# Editing a nanobody against ribonuclease P protein component 4

The target is ribonuclease P protein component 4 from Thermoplasmata, a subunit of the enzyme that trims precursor transfer RNAs. The site spans its extended N-terminus and helical surfaces where arginines and lysines mix with hydrophobic residues.

Target sequence, possibly one domain of the protein: MVRRRTLKEKTFQRRLARQRIDLLFHLAEKEAKKHRFERADRYVQLARRIGMKYLIPLPREYKYLVCKKCHRFLLPGVTGRVRVSRGKIVISCMYCDHHRRIPLREKPSAILK

Starting nanobody: QVQLQESGGGLVQAGGSLRLSCTTSGFTEDILSISWFRQAPGEEREFVGAITLILGITYYADSVKGRFTISRDNAKNTFYLQMNSLKTEDTAVYYCAAELLLDRPGGDLDYWGQGTQVTVSS

In silico complex, binder last:
């Protein structure tokens, strides 16, 4: 049987969804540091899909660590190459060679390690 | 498609215990969480609790916290609502509902079972 959620139920579920997204990115980073890249990718892909379902943006500290083309998790120095060029941070996906340029004033702490 | 079936409802004395089951079938890999709701006649539908599938995190409404426990049997695609220290105000039809990961953004529909009646007598 299919039923429509009430506004109250939607609001509660969005709050829980945000908590789940944050946790999934934390776990993805932990697994990637153990070189379990496929597991990290699964967590990120789940977090992205939850975010799309509830219209929740990715956590600020992780939003640049997901490839915009292949949607895999980018661990700086390992699966994502990071350099500074012309006042911007350039993150390159080592899987599909997609490049993303970020102004230095928006750099997340996860990249600066 | 996901299909859900509740079972285990019945009549129980106040202070007693009852365990409800929610059996899932179909494309269960798309399920993000299983939630329990209840509705008494003339009342709004009330959230009771939920369990997330990947991480196993549980959430409970304040009215049932400490008395109700949600658990999962992975081998049977079955979720349980263990209800202890039951009160007459727990009398309701109990539903399990699956939160699915839909491809379409902003979806507000869930899959629900048909419900099972729980009646707590004084």
């Amino acid at each position: 049987m299919v039923r429509r959620r009430t506004l109250k139920e939607k609001t509660f579920q969005r709050r829980l969804a945000r908590q789940r997204i944050d946790l999934l990115f934390h776990l993805a980073e932990k697994e990637a540091k153990k070189h379990r890249f496929e597991r990290a990718d699964r967590y990120v892909q789940l977090a992205r899909r939850i975010g799309m379902k509830y219209l929740i943006p990715l956590p600020r500290e992780y939003k640049y660590l997901v490839c915009k083309k292949c949607h895999r998790f980018l661990l700086p120095g390992v699966t994502g190459r990071v350099r500074v060029s012309r006042g911007k941070i350039v993150i390159s996906c080592m899987y599909c060679d997609h490049h993303r340029r970020i102004p230095l004033r928006e750099k997340p702490s996860a990249i600066l390690k | 498609q996901v299909q859900l079936q509740e079972s285990g409802g019945g009549l129980v004395q106040a202070g007693g215990s009852l365990r409800l089951s929610c059996t899932t079938s179909g494309f269960t890999e798309d399920i993000l969480s299983i939630s329990w709701f209840r509705q008494a006649p003339g009342e709004e539908r009330e959230f009771v609790g939920a369990i997330t599938l990947i991480l196993g995190i549980t959430y409970y409404a304040d009215s049932v916290k400490g008395r109700f426990t949600i658990s999962r049997d992975n081998a049977k695609n079955t979720f349980y609502l263990q209800m202890n220290s039951l009160k007459t105000e727990d009398t309701a039809v109990y539903y399990c509902a699956a939160e699915l990961l839909l491809d379409r953004p902003g979806g507000d529909l869930d899959y629900w079972g048909q419900g099972t009646q729980v009646t707590v007598s004084s």

Numbering runs sequentially along each chain, not by an antibody scheme. Every edit is in the binder, whose variable loops are CDR1, CDR2 and CDR3. All structures and outcomes come from computer modelling, and none has been confirmed by experiment.

## Trial 1: leucine 109 to tyrosine

What happens on changing leucine 109 to tyrosine in CDR3?

Prediction: The variant ranks worse than the starting design. Leu109 rests against target Val2 and Arg4, and the larger ring may fit poorly there, though the model cannot place this variant reliably.

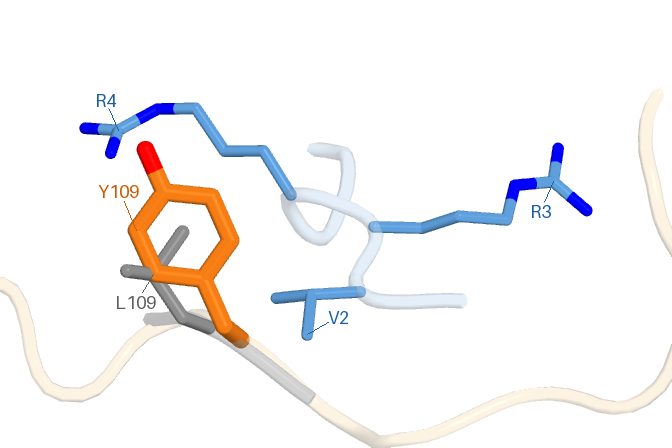
Leucine 109 to tyrosine, with the old side chain gray, the new one orange and target Val2, Arg3 and Arg4 blue. In every panel, a dashed line is a polar contact in that particular model; a bond that most other predictions lack is treated as absent in the text.

## Trial 2: threonine 52 to leucine, glutamate 99 to aspartate

How does threonine 52 to leucine in CDR2 fare alongside glutamate 99 to aspartate in CDR3?

Prediction: The pair comes out behind. Thr52 touches target Arg20, while Glu99 forms a salt bridge with that arginine and a hydrogen bond to target Tyr54. A shorter acid might not reach them, but the new arrangement is uncertain and either edit could be responsible.

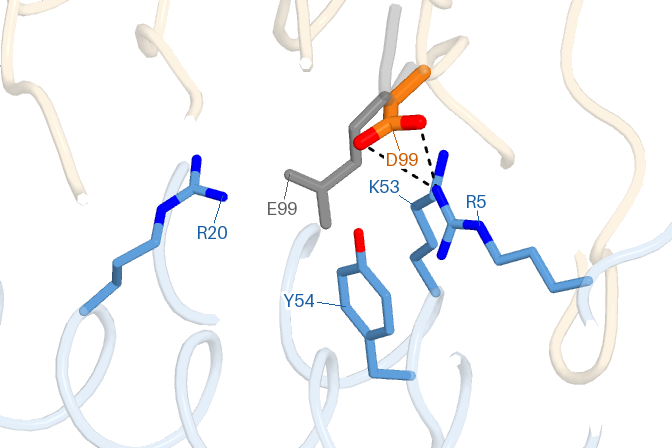
Glutamate 99 to aspartate, with target Arg5, Arg20, Lys53 and Tyr54.

## Trial 3: arginine 104 to leucine

What follows from changing arginine 104 to leucine in CDR3?

Prediction: This design ranks better and becomes the running best. Arg104 has no lasting partner, whereas Leu104 meets target Val2. Binder Gly107 gains a backbone hydrogen bond to target Arg4, although Gly106 loses its bond to target Lys53 and Asp108 its salt bridge to target Arg4. Removing a positive charge near so basic a surface may also help.

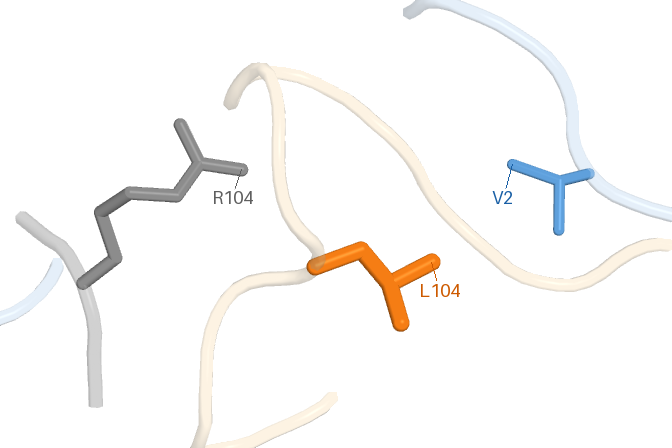
Arginine 104 to leucine, with target Val2.

## Trial 4: aspartate 108 to glutamate

Does changing aspartate 108 to glutamate in CDR3 matter?

Prediction: Predicted affinity is lower than for the running best. The backbone bond to target Arg5 and the salt bridge to target Lys10 survive, but the other bridge moves from Arg5 to Arg4 and packing against Lys10 disappears. The longer acid may sit less snugly.

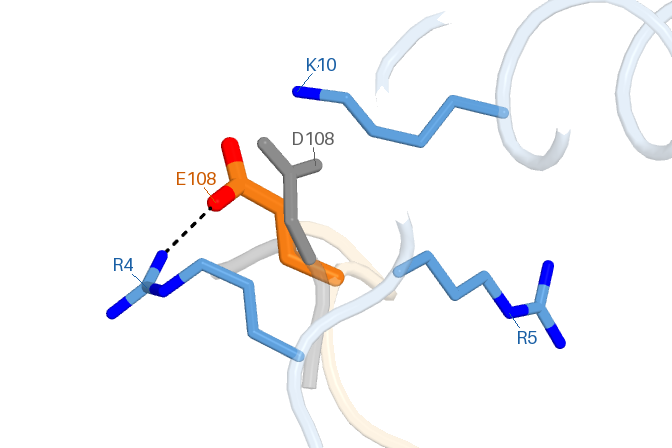
Aspartate 108 to glutamate, with target Arg4, Arg5 and Lys10.

## Trial 5: leucine 32 to arginine, leucine 101 to valine

What about leucine 32 to arginine in CDR1 with leucine 101 to valine in CDR3?

Prediction: The variant ranks far worse and yields no dependable structure. Leu32 lies against target Ile50, and Leu101 against target Arg49. Arginine may be repelled by the basic surroundings and valine may fall short, but their effects cannot be separated.

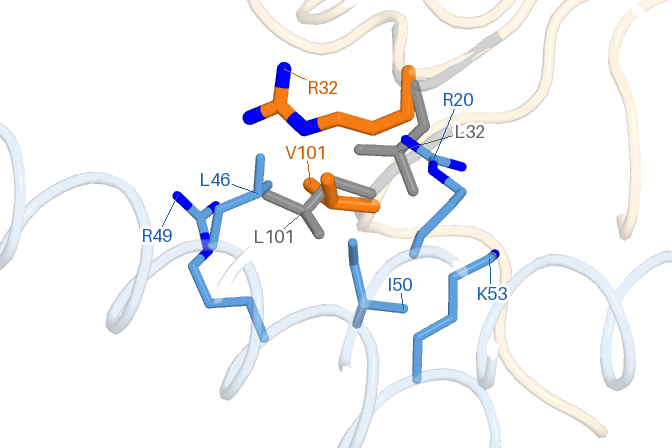
Leucine 32 to arginine and leucine 101 to valine, with target Arg20, Arg49 and Ile50.

## Trial 6: isoleucine 57 to glycine, glycine 107 to leucine

How does the design take isoleucine 57 to glycine in CDR2 plus glycine 107 to leucine in CDR3?

Prediction: It falls far behind. Ile57 only grazes target Leu23, while the Gly107 backbone bonds to target Arg4. The variant's contacts are unresolved, and this trial alone cannot say which edit matters.

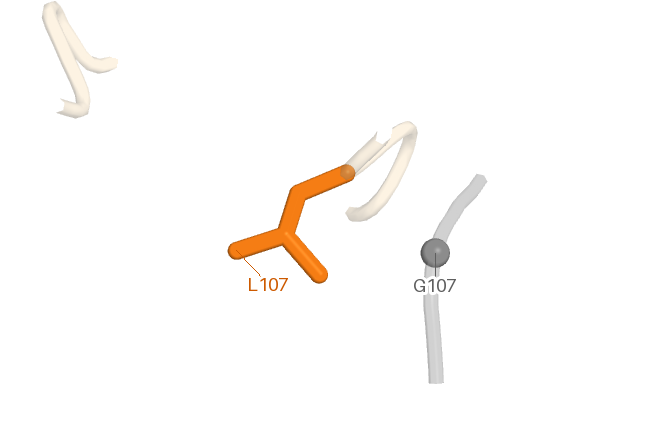
Glycine 107 to leucine, with no target residue near enough to draw.

## Trial 7: glycine 107 to leucine

What does glycine 107 to leucine do alone?

Prediction: It too ranks far worse, so this edit suffices for a large loss. Glycine allows backbone angles that leucine resists, and the loop may need them to reach target Arg4. No trustworthy structure is available to check this.

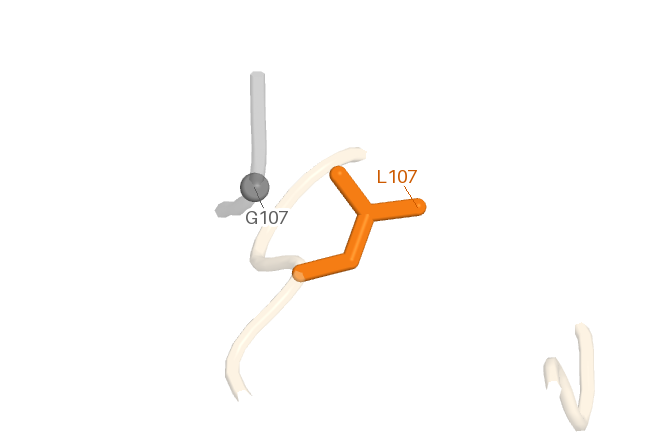
Glycine 107 to leucine, without any target residue in drawing range.

## Trial 8: glycine 56 to glutamate, glycine 107 to leucine

What if glycine 56 to glutamate in CDR2 accompanies glycine 107 to leucine?

Prediction: The pair comes out far behind the running best, with its placement uncertain. Gly56 has no regular target contact. Since Leu107 is damaging alone, the result says little about Glu56.

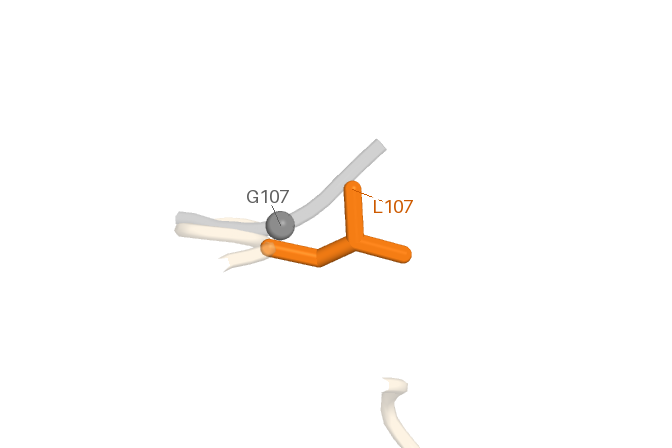
Glycine 107 to leucine, with the target's residues too distant to show.

## Trial 9: leucine 32 to phenylalanine, leucine 109 to tyrosine

How do two aromatic edits, leucine 32 to phenylalanine and leucine 109 to tyrosine, fare?

Prediction: They are predicted to destabilize the complex greatly, and no clear binding mode emerges. Rings may crowd the places where Leu32 meets target Ile50 and Leu109 meets target Val2 and Arg4. Only the tyrosine has been tried alone.

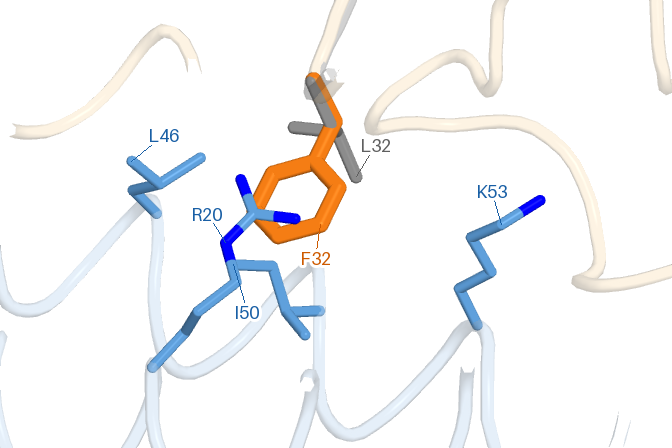
Leucine 32 to phenylalanine, with target Arg20, Leu46, Ile50 and Lys53.

## Trial 10: aspartate 110 to glycine

What comes of changing aspartate 110 to glycine in CDR3?

Prediction: Predicted affinity is much lower. Asp110 pairs its backbone with target Arg3, leans on target Arg5 and hydrogen-bonds to target Gln13. The variant's geometry is uncertain, but glycine removes the acid and may loosen the backbone pairing.

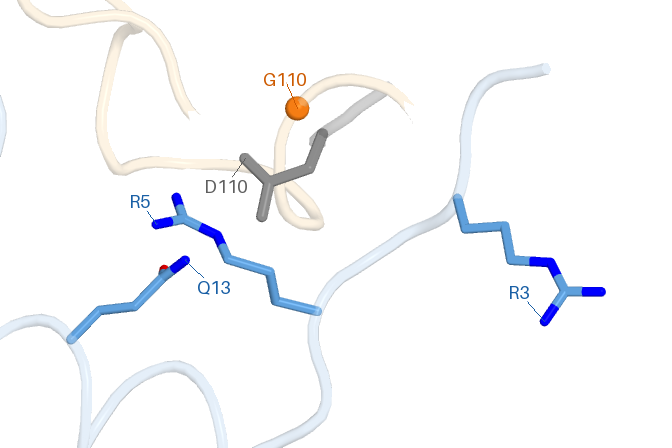
Aspartate 110 to glycine, with target Arg3, Arg5 and Gln13.

## Trial 11: serine 33 to threonine

Does serine 33 to threonine in CDR1 make a difference?

Prediction: It ranks about level and is not kept. Ser33 merely brushes target Arg20, whereas Thr33 hydrogen-bonds to it. Among other shifts, binder Glu99 loses its salt bridge to that arginine, so gains and losses may cancel.

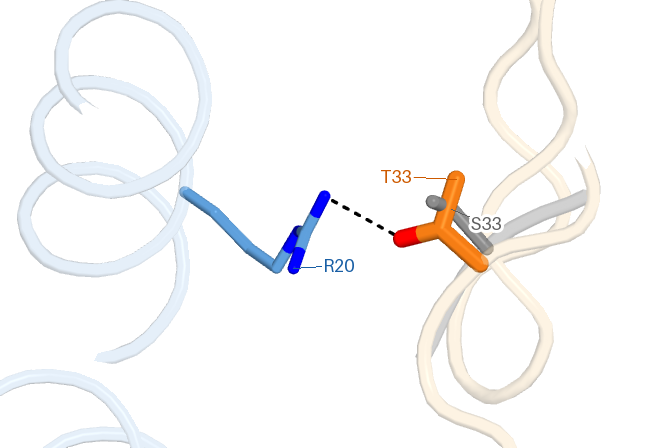
Serine 33 to threonine, with target Arg20.

## Trial 12: tyrosine 59 to leucine, leucine 109 to glutamine

What results from tyrosine 59 to leucine in CDR2 with leucine 109 to glutamine?

Prediction: The design ranks far worse and cannot be positioned with confidence. Tyr59 rests on target Leu16, and Leu109 on target Val2 and Arg4. Either losing the ring or adding a polar amide could weaken this packing.

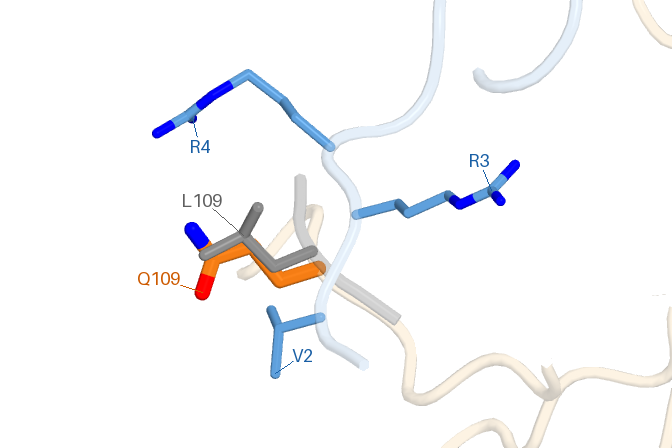
Leucine 109 to glutamine, with target Val2, Arg3 and Arg4.

## Trial 13: aspartate 103 to glutamine

How does aspartate 103 to glutamine in CDR3 compare?

Prediction: It lands far behind. In the running best, Asp103 forms a salt bridge with target Lys53. Neutral glutamine cannot, which may explain the loss, although its own contacts remain unknown.

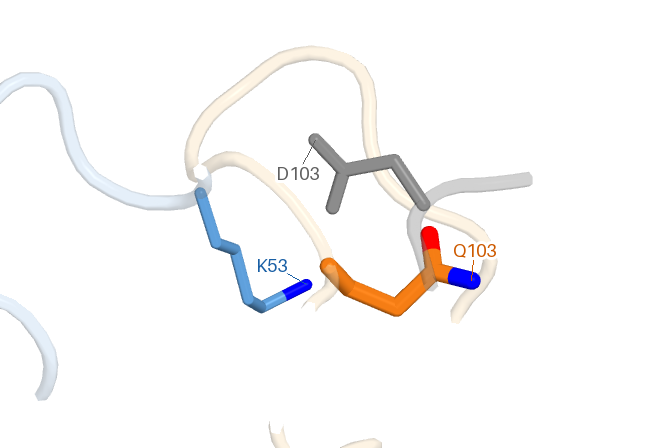
Aspartate 103 to glutamine, with target Lys53.

## Trial 14: threonine 52 to aspartate, glycine 56 to glutamate

What do threonine 52 to aspartate and glycine 56 to glutamate do together in CDR2?

Prediction: They come out far ahead, and both join Leu104 in the running best. Asp52 turns a simple contact with target Arg20 into a salt bridge, and binder Leu32 and Ile54 close around that arginine. Ile54 also trades target Leu46 for Leu24, while binder Phe47 and Leu55 leave target Phe12 and Leu27, respectively. Glu56 finds no steady partner but may add long-range attraction. The bridge is a plausible cause, though neither edit is isolated.

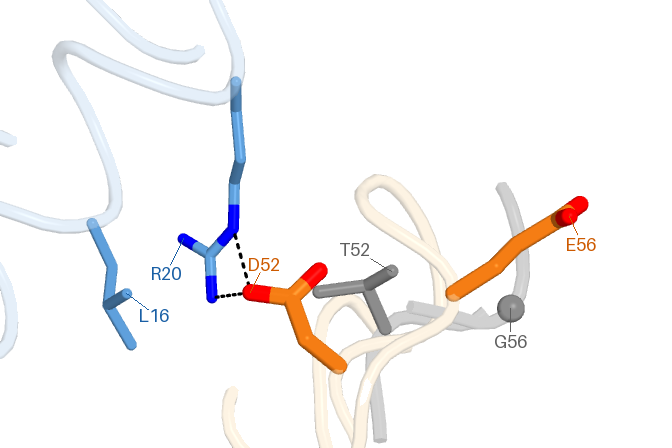
Threonine 52 to aspartate and glycine 56 to glutamate, with target Leu16 and Arg20.

## Trial 15: leucine 55 to aspartate

Where does leucine 55 to aspartate in CDR2 leave the design?

Prediction: Predicted affinity is essentially unchanged, and leucine stays. Leu55 touches target Gln19, Arg20 and Leu23, while Asp55 keeps only Leu23 and forms no salt bridge. Contacts regained elsewhere, including binder Phe47 with target Phe12, may compensate.

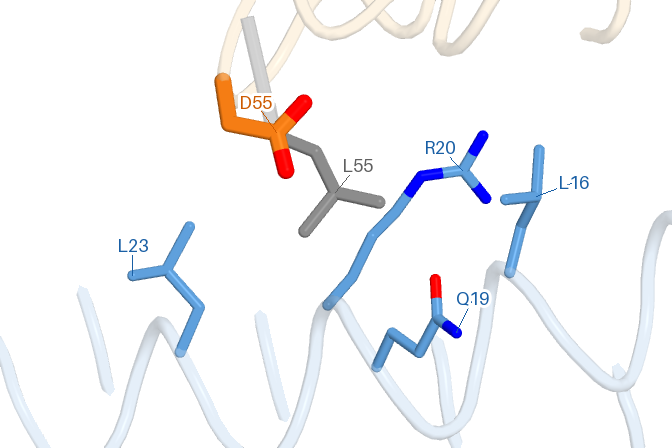
Leucine 55 to aspartate, with target Leu16, Gln19, Arg20 and Leu23.

## Trial 16: aspartate 108 to isoleucine

What is the effect of aspartate 108 to isoleucine?

Prediction: The edit is predicted to destabilize the complex. Ile108 reaches target Tyr54 but gives up the salt bridge to target Arg4, the backbone bond to Arg5 and the contact with Lys10. Hydrophobic packing seems a poor exchange for that polar network.

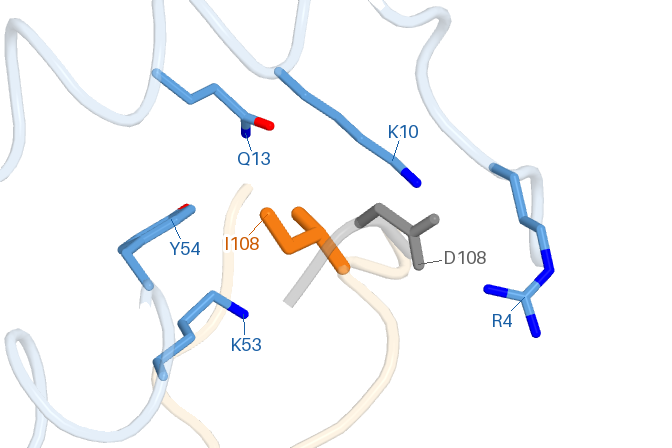
Aspartate 108 to isoleucine, with target Arg4, Lys10 and Tyr54.

## Trial 17: isoleucine 54 to leucine, leucine 100 to valine

How do isoleucine 54 to leucine in CDR2 and leucine 100 to valine in CDR3 fare?

Prediction: The pair ranks worse. Val100 preserves the backbone bond to target Lys53. Leu54 keeps target Leu24 but swaps Arg20 for Leu46, and binder Leu32 loses target Ile50. These losses may outweigh packing gained elsewhere, but neither edit can be singled out.

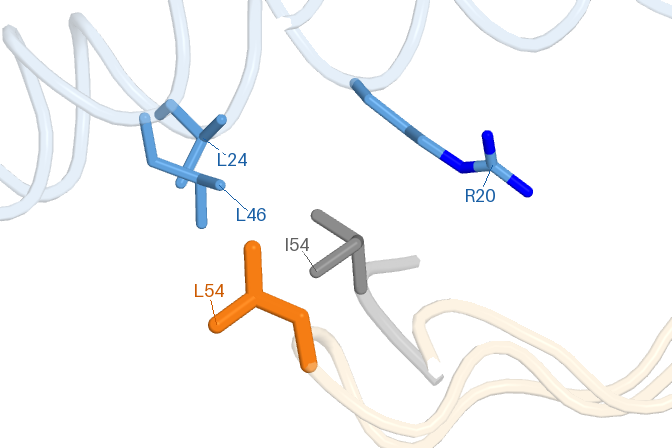
Isoleucine 54 to leucine, with target Arg20, Leu24 and Leu46.

## Trial 18: aspartate 52 to isoleucine, isoleucine 57 to serine

What happens with aspartate 52 to isoleucine and isoleucine 57 to serine?

Prediction: Predicted affinity is far lower. Ile52 still touches target Arg20, but the salt bridge goes, as does the packing of binder Leu32 and Ile54 on that arginine. Position 57 has no consistent contact before or after, making the lost acid the likelier cause.

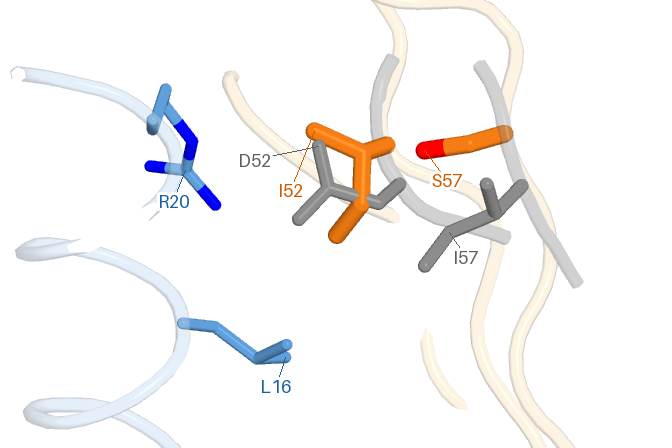
Aspartate 52 to isoleucine and isoleucine 57 to serine, with target Leu16 and Arg20.

## The resulting design

The overall best comes from trial 14 and ranks far better than the start. It carries threonine 52 to aspartate, glycine 56 to glutamate and arginine 104 to leucine.

Final sequence: QVQLQESGGGLVQAGGSLRLSCTTSGFTEDILSISWFRQAPGEEREFVGAIDLILEITYYADSVKGRFTISRDNAKNTFYLQMNSLKTEDTAVYYCAAELLLDLPGGDLDYWGQGTQVTVSS

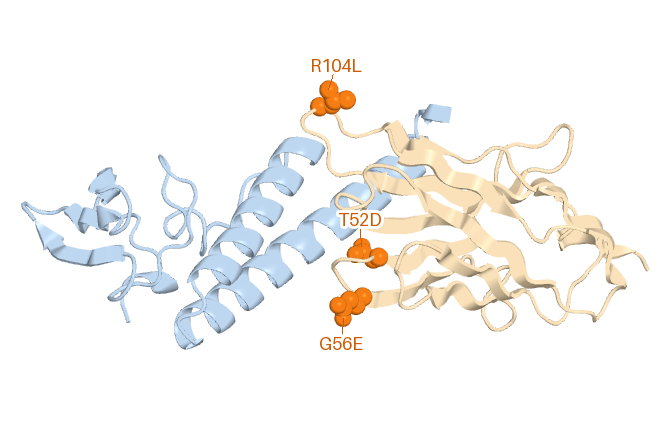
The final complex, with the target pale blue, the binder pale orange and the changed side chains as orange spheres.

## What this target wants

The predictions favor acids placed against the target's basic residues. Binder Asp52 and Glu99 pair with target Arg20, Asp103 with target Arg49 or Lys53, and Asp108 and Asp110 with target Arg4 and Arg5. Placement appears to matter as well as charge, since a longer acid at 108 ranks worse and an extra one at 55 adds nothing.

They also favor hydrophobic support: binder Leu32 and Ile54 around target Arg20, Tyr59 and Leu101 on the target's helices, and Leu109 beside target Val2. Much of that evidence comes from paired edits. Leucine is preferred to arginine at 104, perhaps for its neutrality, since its contact with target Val2 does not persist in the final model.

Binder residues 108, 110 and 112 pair their backbones with the target's N-terminus, and the predictions favor leaving that stretch and the adjacent Gly107 intact. They argue against leucine at 107, tyrosine at 109, and removing the acid at 103, 108, 110 or, probably, 52.